The binder covers a largely helical surface of a DUF1311 domain-containing protein from Psychrobacillus, where many acidic side chains accompany a few hydrophobic ones and two short loops.

Target: MKKLLILMLPFIWLAGCDSSTEKDLAVDVPVPEEQASEHDGTKEAYLNKLDEIESSLKEFDKVYESGTQADMNEAKSETFERWDDALNEVYDVLKDQLSESDFEDLKKEQEDWIVQRDQIAEEKSQEAEGGTLEPFLYASALADLTKERSYELVNKYMK

The starting design is an 81-residue minibinder that meets this surface with two helices: NEEERLEEIMRILREIMLSLVRVHVALERLLAAVSGSNPELARRIEEMIEIIDRMFRRVLFLERKVSRAIFEVRKKARKRR

The predicted pose of the binder on its target:
Amino acid sequence: MKKLLILMLPFIWLAGCDSSTEKDLAVDVPVPEEQASEHDGTKEAYLNKLDEIESSLKEFDKVYESGTQADMNEAKSETFERWDDALNEVYDVLKDQLSESDFEDLKKEQEDWIVQRDQIAEEKSQEAEGGTLEPFLYASALADLTKERSYELVNKYMK
Amino acid sequence: NEEERLEEIMRILREIMLSLVRVHVALERLLAAVSGSNPELARRIEEMIEIIDRMFRRVLFLERKVSRAIFEVRKKARKRR
């Protein structure tokens, strides 16, 4: 029997858990830098960008309603790709904004997080026991975890 | 509050989805066990799999709608801070 931790992960990963620590993120050092402000590294700009990704996912509702299993797997994989691209972009912005010491800490944190993400997604997919739903559950978990992490990094480290 | 109610609904939907996955797995295993040796039973099991798939898709649809509702509540709360 698989661990019940898989069932708990959606509640822990939603932005709700991380929003309870939002105050600490607001205290970090806003380094004055050249203003490329309206289109790059601010917390507000990136929260809006993540919100647009979430809204864009409505396009897959029809696939989930009436597509094949392969179509549903592809929709979840595309969903994951959108969040993974966003997470990588946030990470690259933080590489430029954080001190060398703070970014080295983030880098270690991110390396550990990736291992945990992939392990959790594999554990969730094992509920399908190698059946036809396995790729769907795997991609769904990756997408959910990567979305949560993207918001977490922006809220915790930007601005 | 509204977010807590939506999160409770989400928890229930995800529990139902997990139960449907487990039934789907059980039916797949039954189908493999009888396929080729009992075609009438295999056909009945395939029909059950289709029913479970339709139920899973309906619950997934609700999960997506509730997820978007939670997102909107959180977005509004974030902008007030």

Every effect below comes from scoring the interface of a predicted structure, and neither structures nor outcomes have been confirmed by experiment. Each variant is made from the incumbent, the best design so far, and compared with it.

## Variant 1

Q: What happens when helix 2 takes leucine 60 to tyrosine, arginine 64 to asparagine, arginine 68 to tryptophan and phenylalanine 71 to asparagine?

A: Predicted binding is reduced. Replacing the arginines removes salt bridges to target Glu54 and Asp61, and the binder shifts. Its Tyr60 gains a hydrogen bond to target Lys76, apparently too little compensation.

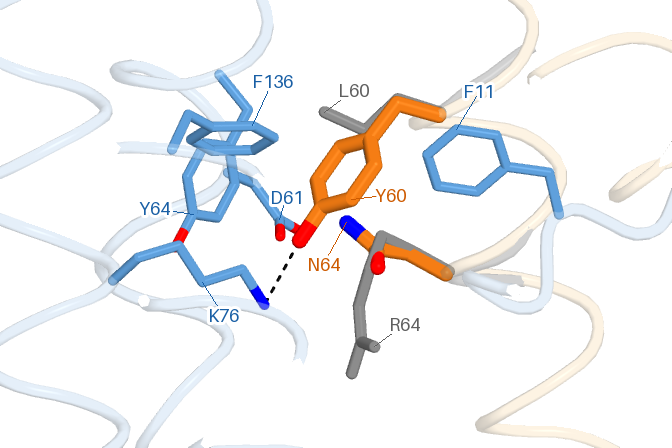
Leucine 60 to tyrosine and arginine 64 to asparagine near target Tyr64 and Lys76, old binder overlaid on the new pose (old side chains gray, new orange, target blue). In every panel, a dashed line is a polar contact in that particular model; the text goes by what most predictions agree on, which may be fewer bonds.

## Variant 2

Q: What about phenylalanine 71 to threonine alone?

A: The calculation favors it, making it the incumbent. Binder Thr71 still rests against target Asp51 and Glu54, while binder Ser67 gains hydrogen bonds to target Glu54 and Lys147. A small polar residue may let the helix settle against this charged patch.

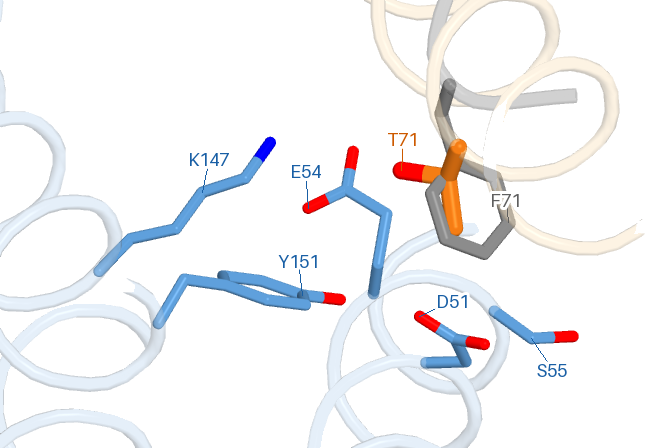
Phenylalanine 71 to threonine beside target Asp51 and Glu54.

## Variant 3

Q: How does arginine 78 to glutamine, late in helix 2, fare?

A: It is predicted to be harmful. Glutamine keeps the contact with target Leu47 but loses the salt bridge to Asp51, suggesting that the charge matters.

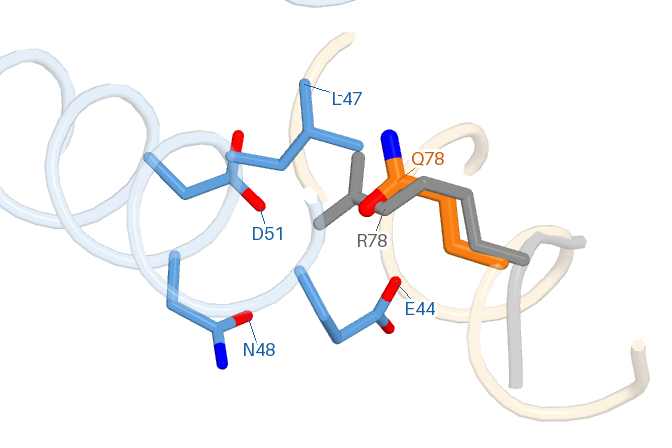
Arginine 78 to glutamine beside target Leu47 and Asp51.

## Variant 4

Q: What follows from valine 21 to glutamine, arginine 29 to leucine, phenylalanine 56 to histidine and arginine 78 to lysine?

A: Predicted binding is greatly reduced. The binder cannot be placed reliably, so its new contacts are unknown. Its Val21 and Phe56 cover target Leu133, Phe136 and Leu137 in the incumbent, and polar replacements plausibly suit that hydrophobic patch poorly.

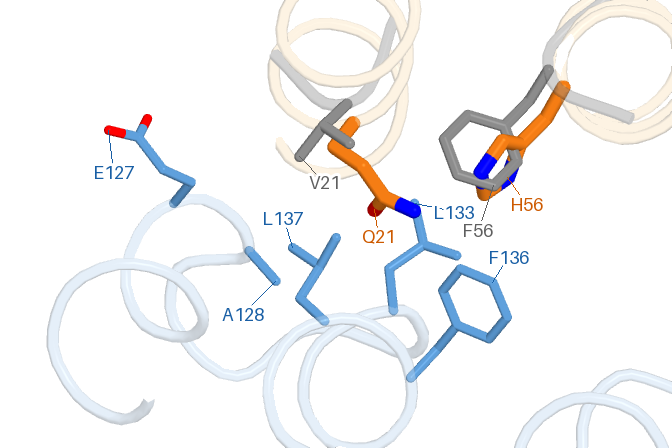
Valine 21 to glutamine and phenylalanine 56 to histidine, overlaid on the earlier pose near target Leu133 and Phe136.

## Variant 5

Q: What does leucine 18 to phenylalanine do in helix 1?

A: Predicted binding is essentially unchanged, so the incumbent stays. The ring keeps the contact with target Glu127 and reaches Leu137, but added contact need not bring a benefit.

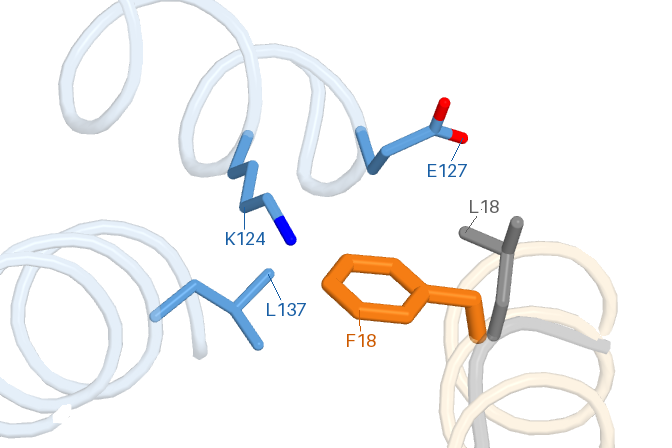
Leucine 18 to phenylalanine beside target Glu127 and Leu137.

## Variant 6

Q: How about leucine 18 to alanine, valine 21 to phenylalanine, aspartate 53 to glutamate and arginine 57 to tyrosine?

A: The calculation strongly disfavors them. Binder Tyr57 trades arginine's hydrogen bonds to the target backbone at Tyr64 and Gly67 for one to Gln69. The binder shifts, and its Ala18 and Arg22 lose their hold on target Glu127. Any of these could contribute.

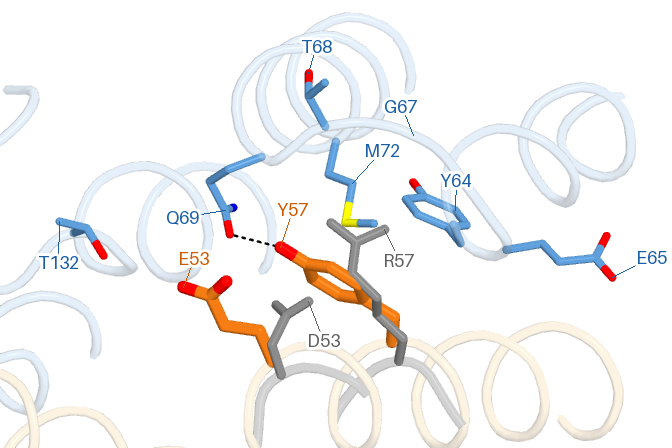
Arginine 57 to tyrosine and aspartate 53 to glutamate near target Gly67 and Gln69.

## Variant 7

Q: What comes of leucine 18 to isoleucine, phenylalanine 56 to tyrosine, leucine 60 to aspartate and threonine 71 to histidine?

A: Together they are predicted to be very harmful. Binder Leu60 nestles against target Tyr64 and Phe136, whereas aspartate only grazes the tyrosine. Putting a charge beside these rings is a likely cost, though it is not tested alone.

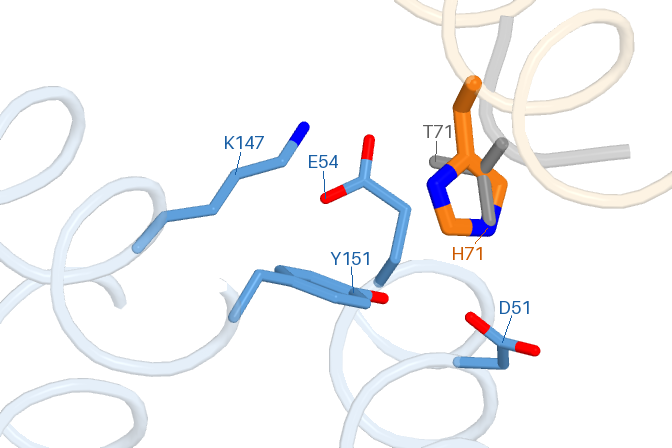
Threonine 71 to histidine beside target Asp51 and Glu54.

## Variant 8

Q: And arginine 81 to lysine, at the binder's end?

A: This is predicted to be harmless, but is not carried forward. Neither side chain engages the target steadily.

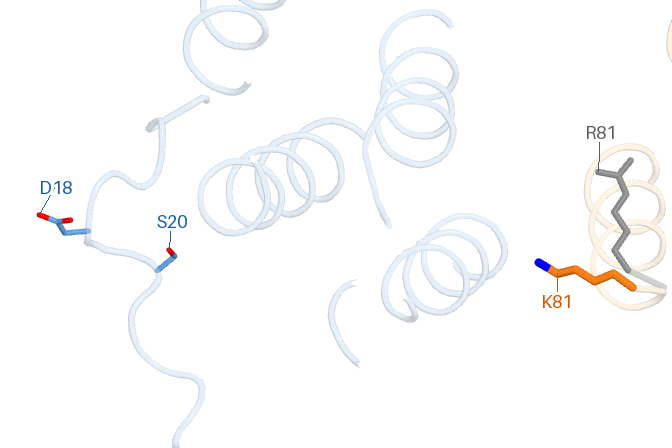
Arginine 81 to lysine with target Asp18 and Ser20.

## Variant 9

Q: How do arginine 29 to lysine, arginine 57 to isoleucine, arginine 64 to lysine and arginine 81 to asparagine fare?

A: Predicted binding is sharply reduced. Binder Lys29 preserves the salt bridge to target Glu129, but binder Lys64 loses the one to target Glu54. Isoleucine's side chain cannot replace arginine's hydrogen bonds to the target backbone, a plausible part of the penalty.

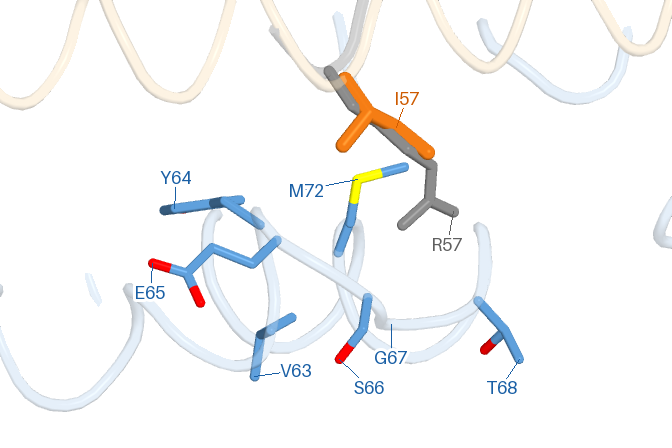
Arginine 57 to isoleucine near target Tyr64, Gly67 and Met72.

## Variant 10

Q: What is the effect of arginine 64 to valine alone?

A: It is disfavored by the calculation. Valine still meets target Tyr64 but cannot bridge to Glu54, and binder Glu28 loses a hydrogen bond to target Thr132. The cost could lie in such distant changes, or in valine's modest helix propensity.

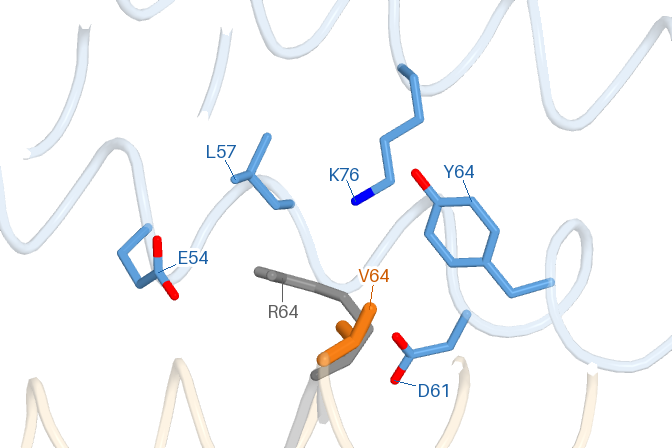
Arginine 64 to valine near target Glu54 and Tyr64.

## Variant 11

Q: What about isoleucine 12 to threonine, valine 25 to threonine, arginine 29 to lysine and phenylalanine 61 to valine?

A: Predicted binding is improved, and all four pass into the incumbent. In helix 2, Val61 lies against target Tyr64 and Glu65, where phenylalanine has no lasting contact. In helix 1, Thr25 stays on target Ala128, and binder Lys29 exchanges the salt bridge with target Glu129 for a hydrogen bond to its backbone. Binder position 12 remains off the interface. No single mutation can take the credit.

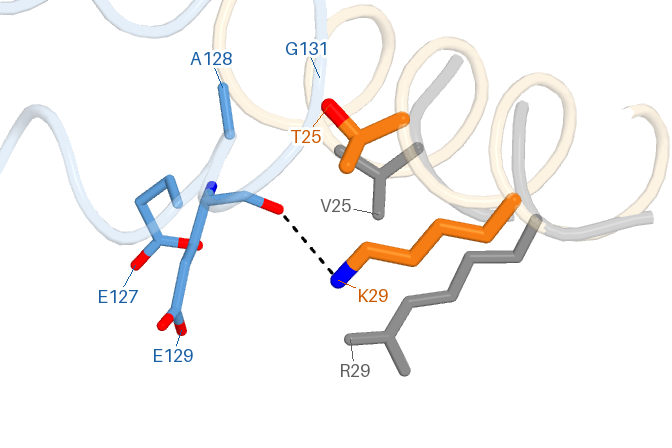
Valine 25 to threonine and arginine 29 to lysine beside target Ala128 and Glu129.

## Variant 12

Q: What follows from arginine 22 to leucine, glutamate 28 to isoleucine, valine 61 to isoleucine and arginine 68 to glutamine?

A: The set is predicted to be harmful. Salt bridges to target Glu127 and Asp61 disappear, as do binder Glu28's hydrogen bonds to target Thr132. The neutral replacements still touch the target but seem to match its polar groups less well.

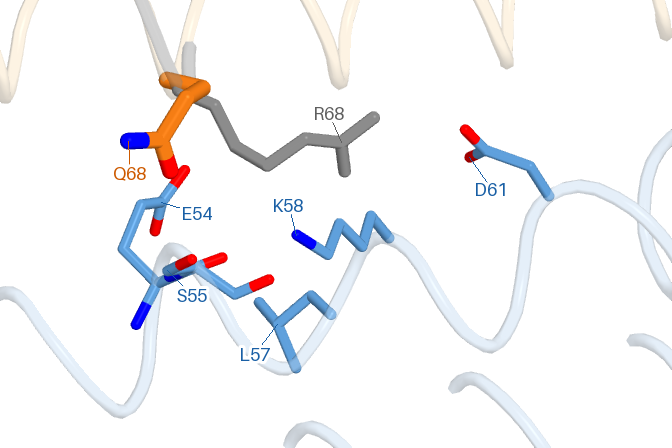
Arginine 68 to glutamine near target Ser55 and Asp61.

## Variant 13

Q: How does helix 2 respond to arginine 57 to lysine, valine 61 to proline, serine 67 to tyrosine and lysine 75 to proline?

A: The variant is heavily disfavored by the calculation. No dependable placement emerges, so contacts cannot explain it. Proline lacks the backbone hydrogen that helices rely on, and two probably distort this one.

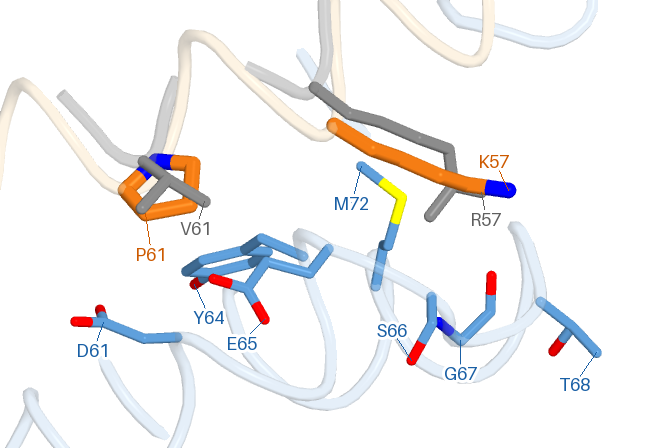
Arginine 57 to lysine and valine 61 to proline, overlaid on the earlier pose near target Tyr64 and Glu65.

## Variant 14

Q: What does arginine 64 to asparagine do by itself?

A: It leaves predicted binding about unchanged, and the incumbent stands. Asparagine only brushes target Glu54 and Tyr64, so the salt bridge looks dispensable, perhaps because removing arginine also relieves repulsion from target Lys76. Valine's earlier penalty therefore probably has another source.

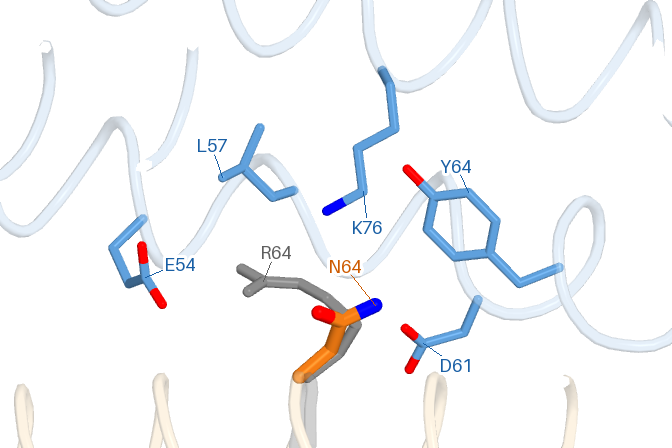
Arginine 64 to asparagine near target Glu54 and Lys76.

## Variant 15

Q: What comes of arginine 14 to asparagine, glutamate 28 to threonine, arginine 57 to tyrosine and leucine 60 to tryptophan?

A: A large reduction in binding is predicted. The new rings touch more of the target, yet the salt bridge to its Asp144 and hydrogen bonds to its Thr132, Tyr64 and Gly67 vanish. Bulk appears a poor substitute for these polar links.

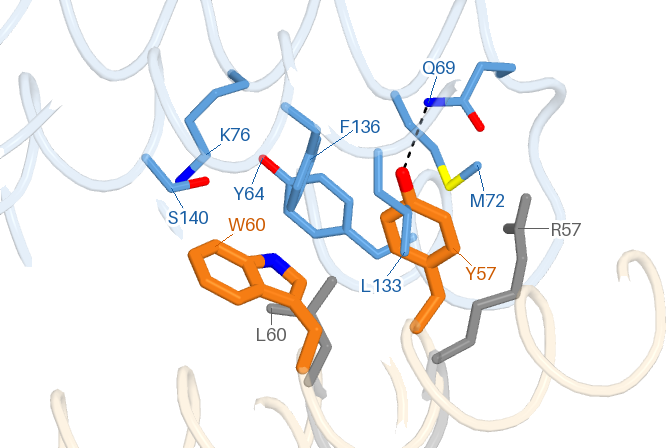
Arginine 57 to tyrosine and leucine 60 to tryptophan near target Met72 and Phe136.

## Variant 16

Q: And arginine 14 to lysine, in helix 1?

A: The swap is predicted to be harmless, with no gain to displace the incumbent. Lysine keeps the salt bridge to target Asp144, so either positive residue seems to serve.

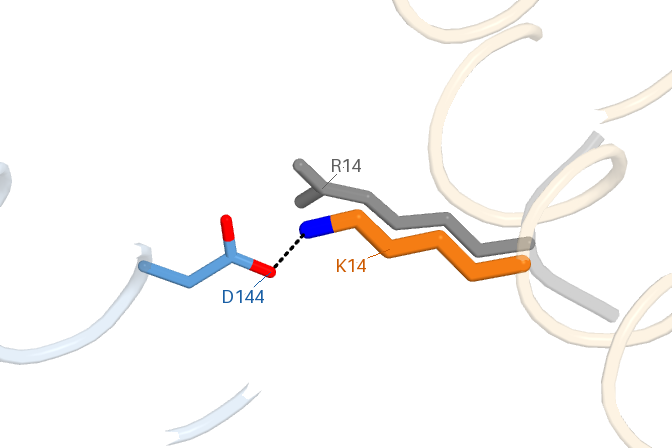
Arginine 14 to lysine beside target Asp144.

## Variant 17

Q: How about threonine 25 to phenylalanine, glutamate 28 to tyrosine, serine 67 to tyrosine and arginine 68 to histidine?

A: The calculation strongly disfavors this combination. The binder shifts, its positions 28 and 67 lose hydrogen bonds to target Thr132, Glu54 and Lys147, and its His68 lacks the bridge to target Asp61. Rings may fit these polar sites badly.

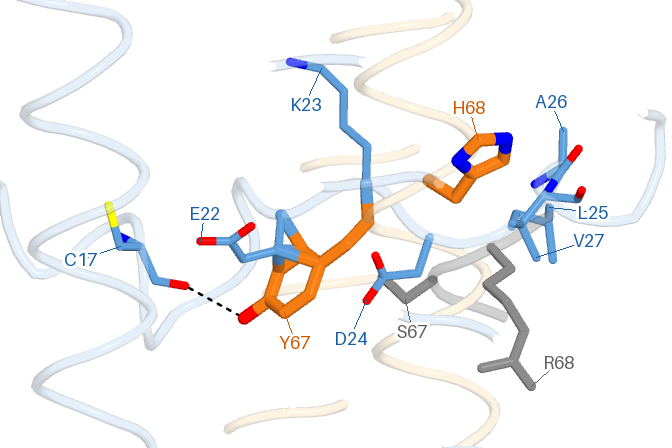
Arginine 68 to histidine and serine 67 to tyrosine with target Glu22, Lys23 and Asp24.

## What the target wants

The best design is variant 11, with predicted binding greatly improved over the start: NEEERLEEIMRTLREIMLSLVRVHTALEKLLAAVSGSNPELARRIEEMIEIIDRMFRRVLVLERKVSRAITEVRKKARKRR

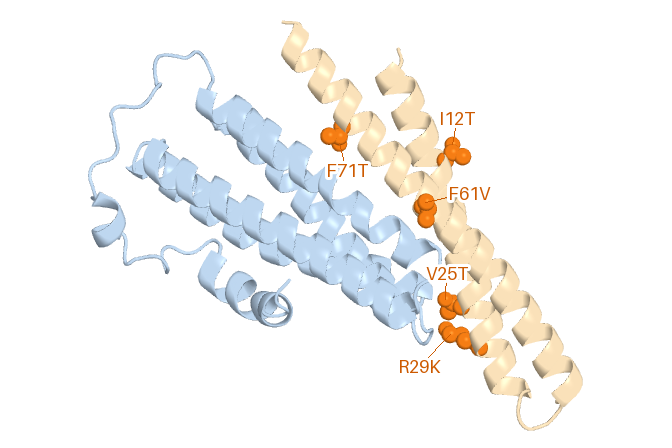
The final complex, target pale blue and binder pale orange, with side chains that differ from the start as orange spheres.

The predictions favor hydrophobic binder residues at 21, 56 and 60 against target Leu137, Phe136 and Tyr64, supported by polar links. Single mutations give the firmest lessons: threonine over phenylalanine at binder position 71, and positively charged Arg78 facing target Asp51.

Combined mutations suggest keeping binder Arg57 for the target backbone, Glu28 and a small Ser67 for hydrogen bonds, and Arg22 and Arg68 for salt bridges. Binder Thr12, Thr25, Lys29 and Val61 are favored as a group. The binder tolerates lysine at 14 or 81, phenylalanine at 18 and asparagine at 64.

The calculation argues against valine at binder position 64 and, less directly, against prolines in helix 2, polar residues on the hydrophobic patch, and bulky rings in place of hydrogen-bonding side chains.